The starting design was a 71-residue minibinder modelled against a chagasin domain-containing protein (proteinase inhibitor I42) from Eubacteriales.

Target: MINYVFVNDLIEIQLEEPPNNRKWELDLPRGFQTIKGSYNPNGYTLIRKWVIQPLVPGEFTIYCYYRQLCCGNPIVETRAYRIIVQ

Starting binder: VSKSELRRYLKLYENMLKSMEESGSDEHHIYIGPYLIFDDNGNPVIPRGEFRPIRKSELRDLIARIRAVLA

The predicted pose of the binder on its target:
């Protein structure tokens, strides 16, 4: 699935992060900035969120890595989001 | 939102709908927001503050409404 946005649009990424000693990492490409990130470990939903903003047009893939927090931090899951910025 | 801006949004939304149809997907973990809406006076506006996924049927309806305004 390809996501289409304009330059300067706001994009929110939401990923489930139960309290299981694992954490999502955002690998943001050049040409994007992070506006904010949030996670409430005492919250009901346990969702990791980032709000990001493309600054230049182009074709990008945003990777998120789900890592174990111990044992050399191996990646246990990867999400990839294809984005065309106009 | 001007007619020039509406034409830009129409093209963007048409491309997004095509991508949804080709992938067979109606769901995302990524939320682009907010989508253009029409206010109580029928004016196209970008509402503040809400990120939610748009369903394929909602996107089709939005595209049809924009086309009607531009016709």
């Amino acid at each position: 699935m390809i996501n289409y946005v304009f330059v300067n649009d706001l994009i929110e990424i939401q990923l489930e992060e139960p309290p299981n000693n694992r954490k999502w990492e955002l690998d943001l490409p050049r040409g994007f900035q992070t506006i904010k990130g949030s996670y409430n470990p005492n919250g009901y939903t346990l969702i990791r969120k980032w709000v990001i903003q493309p600054l230049v047009p182009g074709e990008f893939t945003i990777y998120c890595y789900y890592r174990q927090l111990c044992c050399g931090n191996p990646i246990v899951e990867t999400r990839a989001y294809r984005i065309i910025v106009q | 939102v001007s007619k020039s801006e509406l034409r830009r949004y129409l093209k963007l939304y048409e491309n997004m709908l095509k991508s949804m149809e080709e992938s067979g997907s109606d769901e995302h973990h990524i939320y682009i927001g907010p989508y253009l809406i029409f206010d109580d006076n029928g004016n196209p506006v970008i509402p503040r503050g809400e990120f939610r996924p748009i369903r394929k049927s909602e996107l089709r309806d939005l595209i049809a409404r924009i086309r009607a305004v531009l016709a």

The binder's first helix lay along target M1 to F6. A loop and the following strand, binder H28 to I32, sat against the target's sheet, pairing backbones at target E12, while binder F51 covered an adjoining patch. All structures and binding effects here were computed, and none was measured. Each round modified the best design so far, called the reference.

The first round made L12Y, replacing a helix leucine that packed on target Y4, V5 and F6. Predicted binding was much lower, and no reliable pose emerged. A rigid aromatic ring may have been too bulky this close to the target strand.

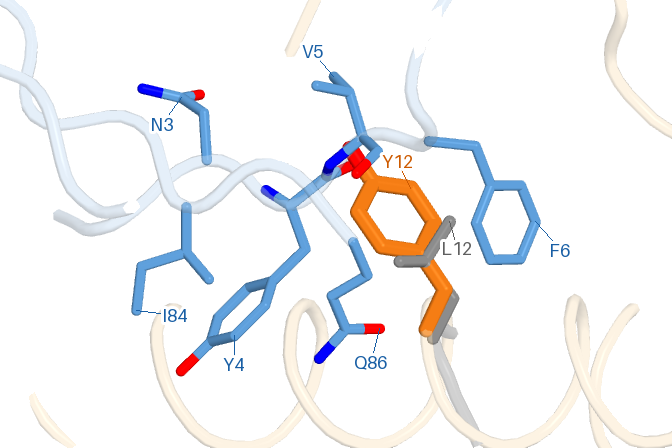
L12Y overlaid on the earlier pose near target Y4, V5 and F6, with the old side chain gray, the new one orange and target residues blue. The close-ups each come from a single predicted structure, whose polar contacts are dashed; the discussion ignores those that don't recur across predictions.

Round two combined S19D, Y31F and G33L. Binder S19 had hydrogen-bonded to the backbone of target I2, Y31 had paired with target E12 and touched Q14, and G33 had grazed target L10. Carrying these edits, the binder was expected to attach far less firmly. With no trustworthy placement, the cause remained open, although leucine could have crowded the space left by glycine.

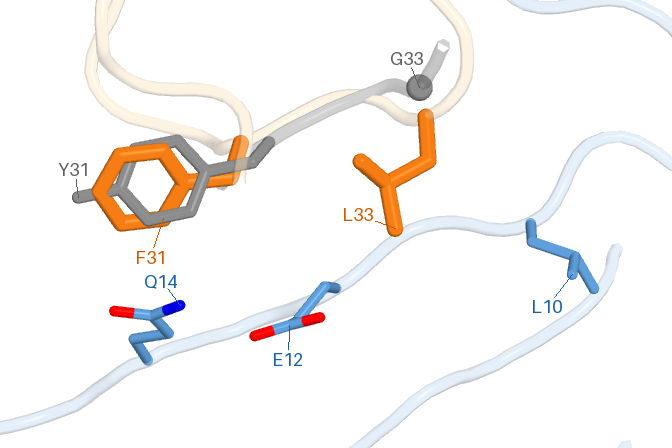
Y31F and G33L beside target L10, E12 and Q14.

Next came L12M, N15H and Y31F, affecting the helix residues over target Y4 to F6 and the strand tyrosine by target Q14. Modelled binding was much worse than the reference's, without a convincing pose. Y31F was shared with the previous round, but it was never tested alone and could not be singled out.

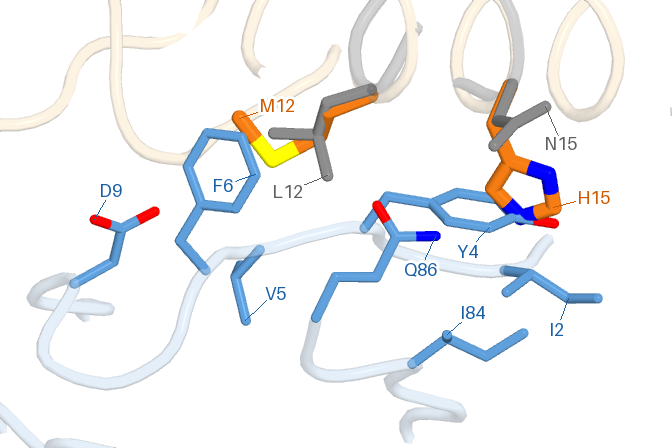
L12M and N15H overlaid on the earlier pose near target Y4, V5 and F6.

Round four made H28R, Y31E and F51L. Binder H28 had rested on target M1, Y31 had paired with target E12, and F51 had covered target L10, I11, E12 and V51. The computed verdict was strongly unfavorable, and the complex could not be modelled with confidence. One possible contributor was repulsion between the new glutamate and target E12.

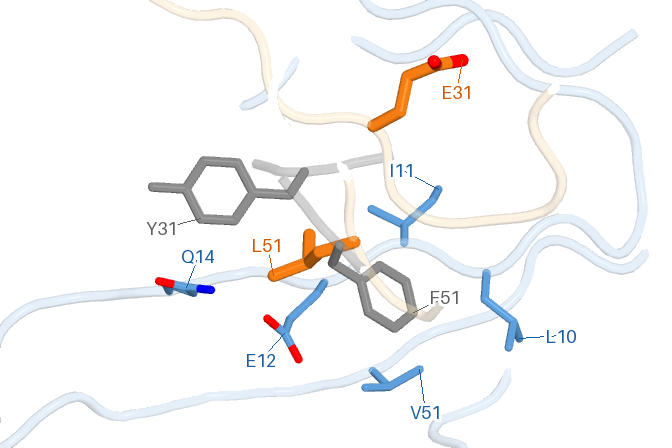
F51L and Y31E overlaid on the earlier pose near target L10, E12 and Q14.

Round five brought R8V, I30N and F51I. Besides F51's patch, these involved R8's contact with target F6 and I30's seat among target I11, I13, Y81 and I83. On this prediction, binding would be far weaker, with no dependable pose. A polar asparagine in that hydrophobic seat was a plausible, though unproven, cause.

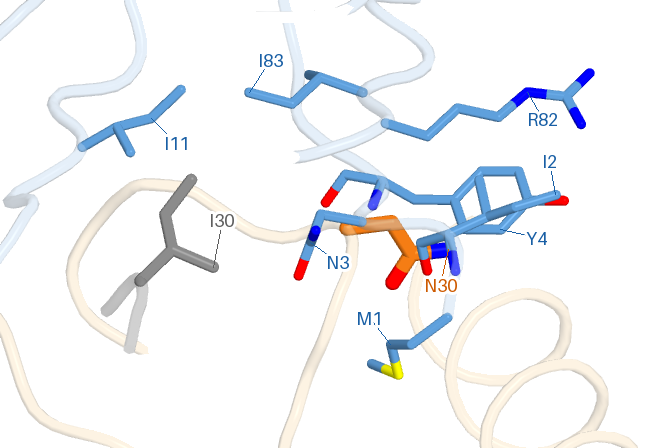
I30N overlaid on the earlier pose near target N3, I11 and I83.

Round six paired H29D with Y31R. Binder H29 had hydrogen-bonded to target R79 and the Q14 backbone and packed on L15 and Y81, while Y31 lay by target E12 and Q14. Predicted binding was higher, and this became the reference. D29 now touched target M1 and Y81 and hydrogen-bonded to N3, which binder H28 also bonded to. R31 kept the backbone pairing and added a salt bridge to target E12. Both new polar interactions probably suited the site, though their shares could not be separated.

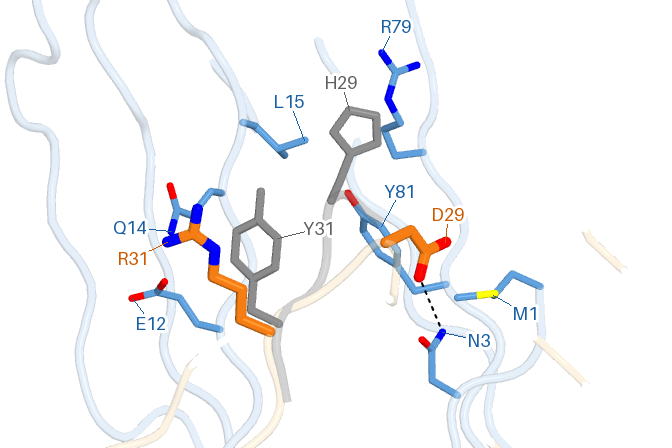
H29D and Y31R among target N3, E12, Q14, R79 and Y81.

Y9H and I30E followed. Binder Y9 had leaned on target F6, and I30 in the reference touched target N3, I11 and Y81. With these edits, the binder was predicted to hold much less firmly, and its position was uncertain. Burying a carboxylate among hydrophobic groups would be costly, which fit the I30N round, although Y9H may have contributed.

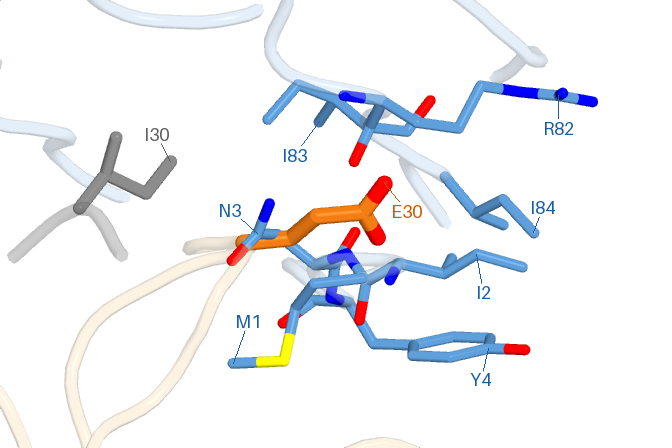
I30E overlaid on the earlier pose near target N3 and I83.

Round eight made only H28T, removing the loop histidine that hydrogen-bonded to target N3. Computed binding was far better than the reference's, so the edit was kept. T28 packed on target M1, binder M16 reached target M1 and N3, and binder I32 lost touch with target V5. The smaller, branched residue may have let the loop and helix settle around the target's N-terminus, but the contacts did not fully explain so large a gain.

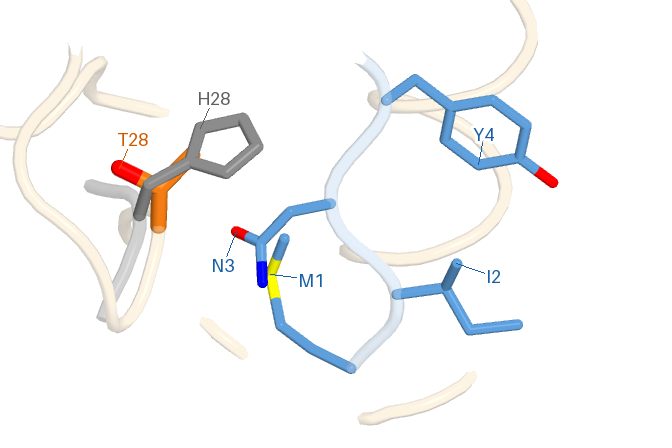
H28T beside target M1, I2, N3 and Y4.

Round nine tried S19D with two reversions, D29H and R31Y. The outgoing residues had bonded to target I2, N3, and E12 with Q14, respectively. The predicted verdict was very unfavorable. D19 preserved the bond to target I2, but H29 bonded to target N3 only through backbone, and Y31 lacked the salt bridge and the bond to target Q14. Those losses seemed likelier causes than S19D.

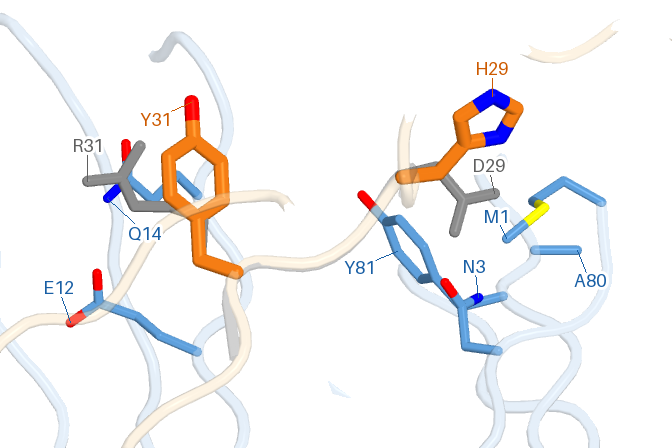
R31Y and D29H near target M1, N3, E12 and Q14.

Round ten made R8K, M20A and E27D. Binder R8 had packed on target F6 and M20 on target M1, which E27 only brushed. By the model, binding would be much weaker. D27 gained a hydrogen bond to target N3, and binder D29 gained a salt bridge to target R79. However, K8 hardly reached target F6, and binder S23 and S25 left target M1. The new polar contacts apparently did not compensate for looser packing.

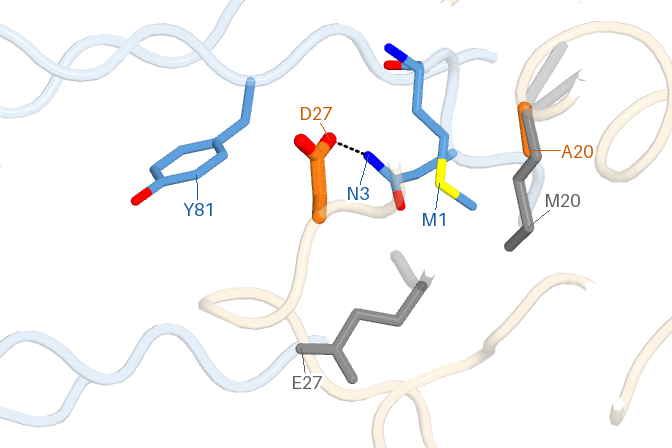
E27D and M20A near target M1, N3 and Y81, with the old binder overlaid on the new pose.

Then came T28G and D29P, replacing the threonine on target M1 and the aspartate that bonded to target N3 and touched Y81. Expected binding was far lower. G28 only skimmed the target, and P29 packed on target M1 and Y81 without the hydrogen bond. Binder M16 and S25 also lost contacts at the target's N-terminus, suggesting a poorer loop fit.

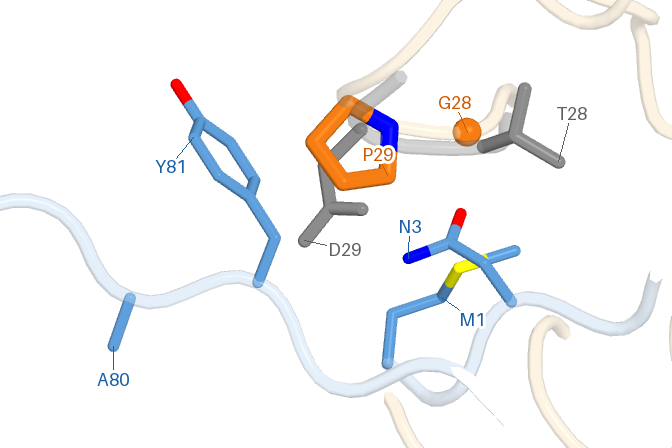
D29P and T28G beside target M1, N3 and Y81.

Round twelve combined I30F, at the seat formed by target N3, I11 and Y81, with R31N, at the salt bridge to target E12. This binder was predicted to attach less firmly. F30 extended to target I13 and I83, while N31 made a hydrogen bond to target E12 in place of the bridge. The lost charge may have outweighed the wider packing, or the ring may have displaced its neighbors, since binder T28 left target M1.

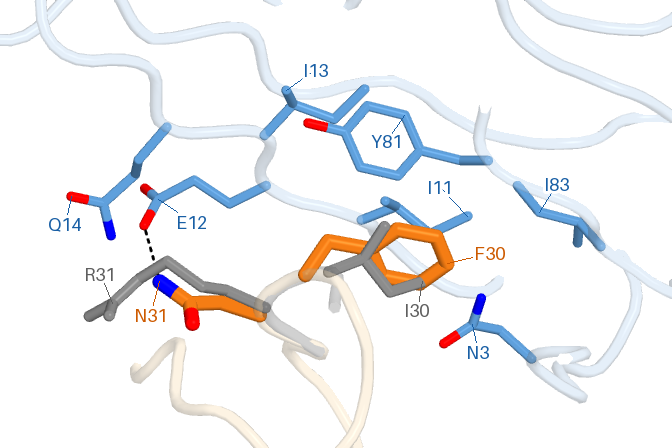
I30F and R31N among target I11, E12, I13, Y81 and I83.

Round thirteen isolated D29I, again at the aspartate bonded to target N3. Predicted binding fell far below the reference's. I29 packed on target M1 and Y81 but bonded to N3 only through backbone. Together with the histidine and proline variants, this suggested that the aspartate side chain mattered more than added packing.

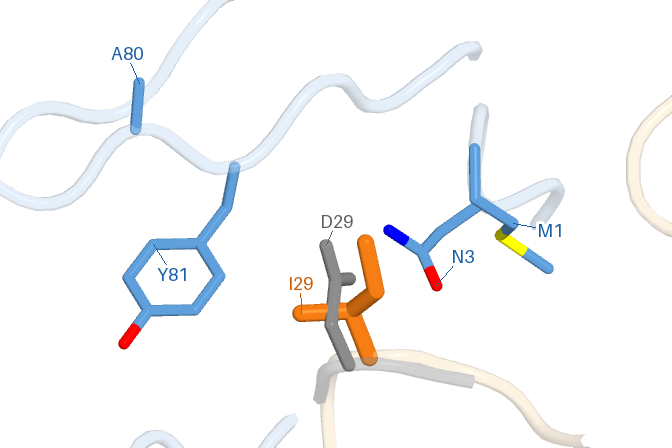
D29I beside target M1, N3 and Y81.

Round fourteen made R31K alone, at the arginine spanning target E12 and Q14. The modelled verdict was unfavorable. K31 kept the backbone pairing and the hydrogen bond to target Q14, but lost the salt bridge and the packing on Q14. Positive charge alone was apparently insufficient, perhaps because arginine's broad, flat head could engage both residues at once.

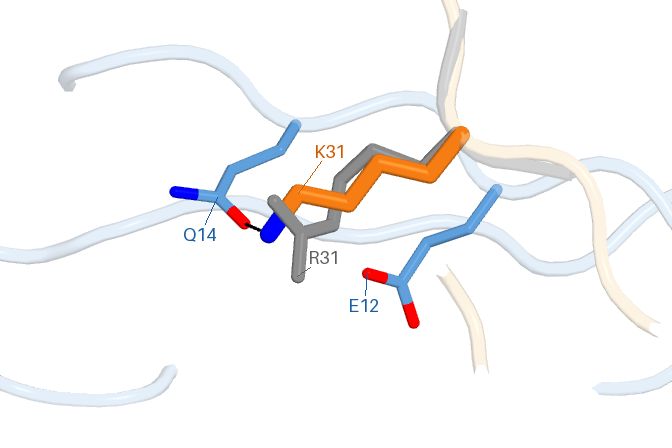
R31K beside target E12 and Q14.

R8P followed, changing a helix residue that lay against target F6. On this prediction, binding would be about the same, and the reference stood. P8 still packed on target F6, so this spot seemed to need contact more than charge. Proline often disrupts helices, but may have been tolerated fairly near this one's start.

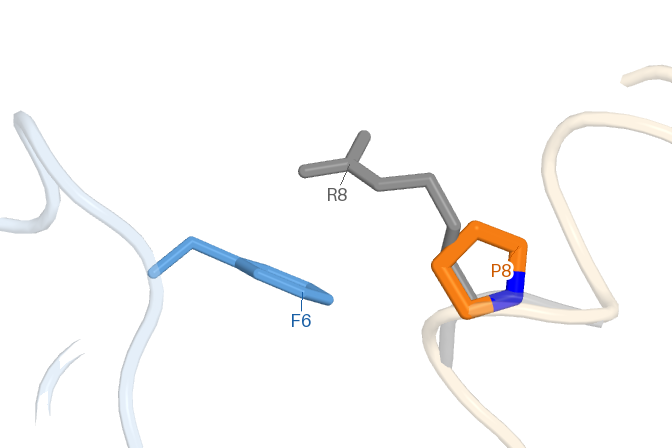
R8P beside target F6.

Round sixteen made E5T, F51P and I54F. Binder E5 and I54 had no consistent target contact, whereas F51 covered target L10, I11, E12 and V51. Predicted binding was higher, and all three edits were carried forward. P51 touched only target L10 and E12, and T5 and F54 still made no lasting contact. Elsewhere, binder I30, I32 and P34 gained target I83, V5 and D9, respectively, while M16 left target M1 and R31 lost its hydrogen bond to target Q14. The strand may have seated more closely, but no single edit could be credited.

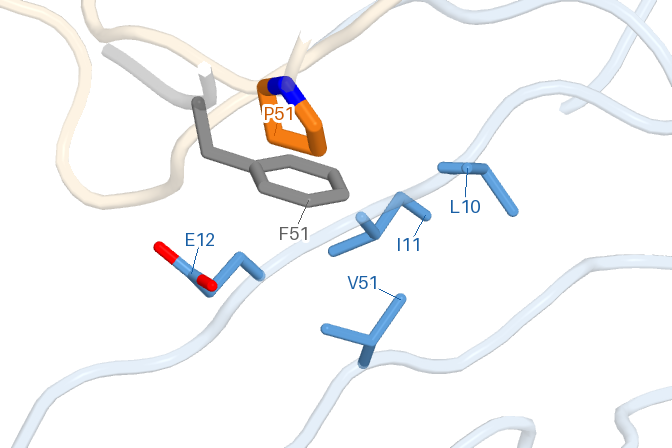
F51P beside target L10, I11, E12 and V51.

Round seventeen paired L12K with N15R, where L12 had covered target Y4 to F6 and N15 had touched target Y4. The binder was expected to attach about as firmly, so neither edit was kept. Both new residues preserved the packing, and K12 added a salt bridge to target D9. Lysine's flexible hydrocarbon stem probably stood in for leucine, while an exposed ion pair may have added little.

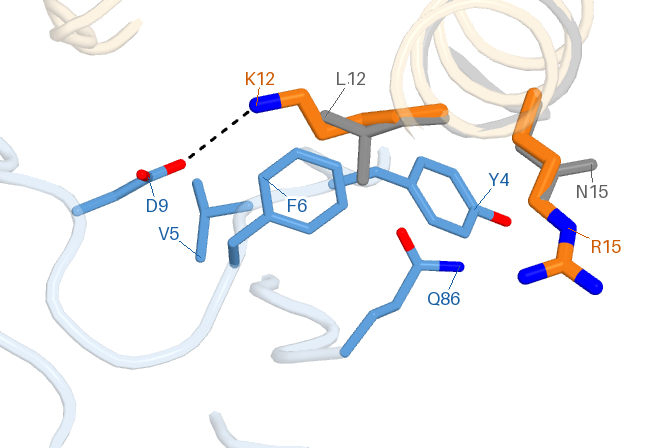
L12K and N15R near target Y4, V5, F6 and D9.

The best design was the one from round sixteen, carrying E5T, H28T, H29D, Y31R, F51P and I54F. It had a confidently modelled interface and was predicted to bind far better than the start.

Final binder: VSKSTLRRYLKLYENMLKSMEESGSDETDIRIGPYLIFDDNGNPVIPRGEPRPFRKSELRDLIARIRAVLA

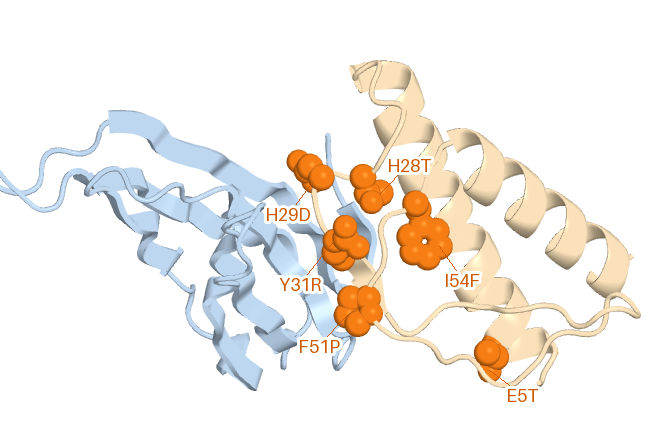
The final complex, with the target pale blue, the binder pale orange and side chains that differ from the start as orange spheres.

For this target, the predictions favored a helix covering target M1 to F6, with leucine or a similarly slim side chain at binder position 12, together with a strand pairing along target L10 to E12. The clearest preferences lay in the binder's loop and strand: threonine over histidine at 28, aspartate at 29 to bond with target N3, and arginine at 31 to bridge to target E12. Position 30 appeared to want a hydrophobe such as isoleucine against target I11, Y81 and I83. Positions 8 and 51 both accepted proline, the latter alongside other edits.

The predictions argued against tyrosine at binder 12, isoleucine at 29 and even the conservative lysine at 31. Less certainly, since those edits came in groups, they also disfavored polar residues at 30, an acid facing target E12, and trimming the side chains around target M1.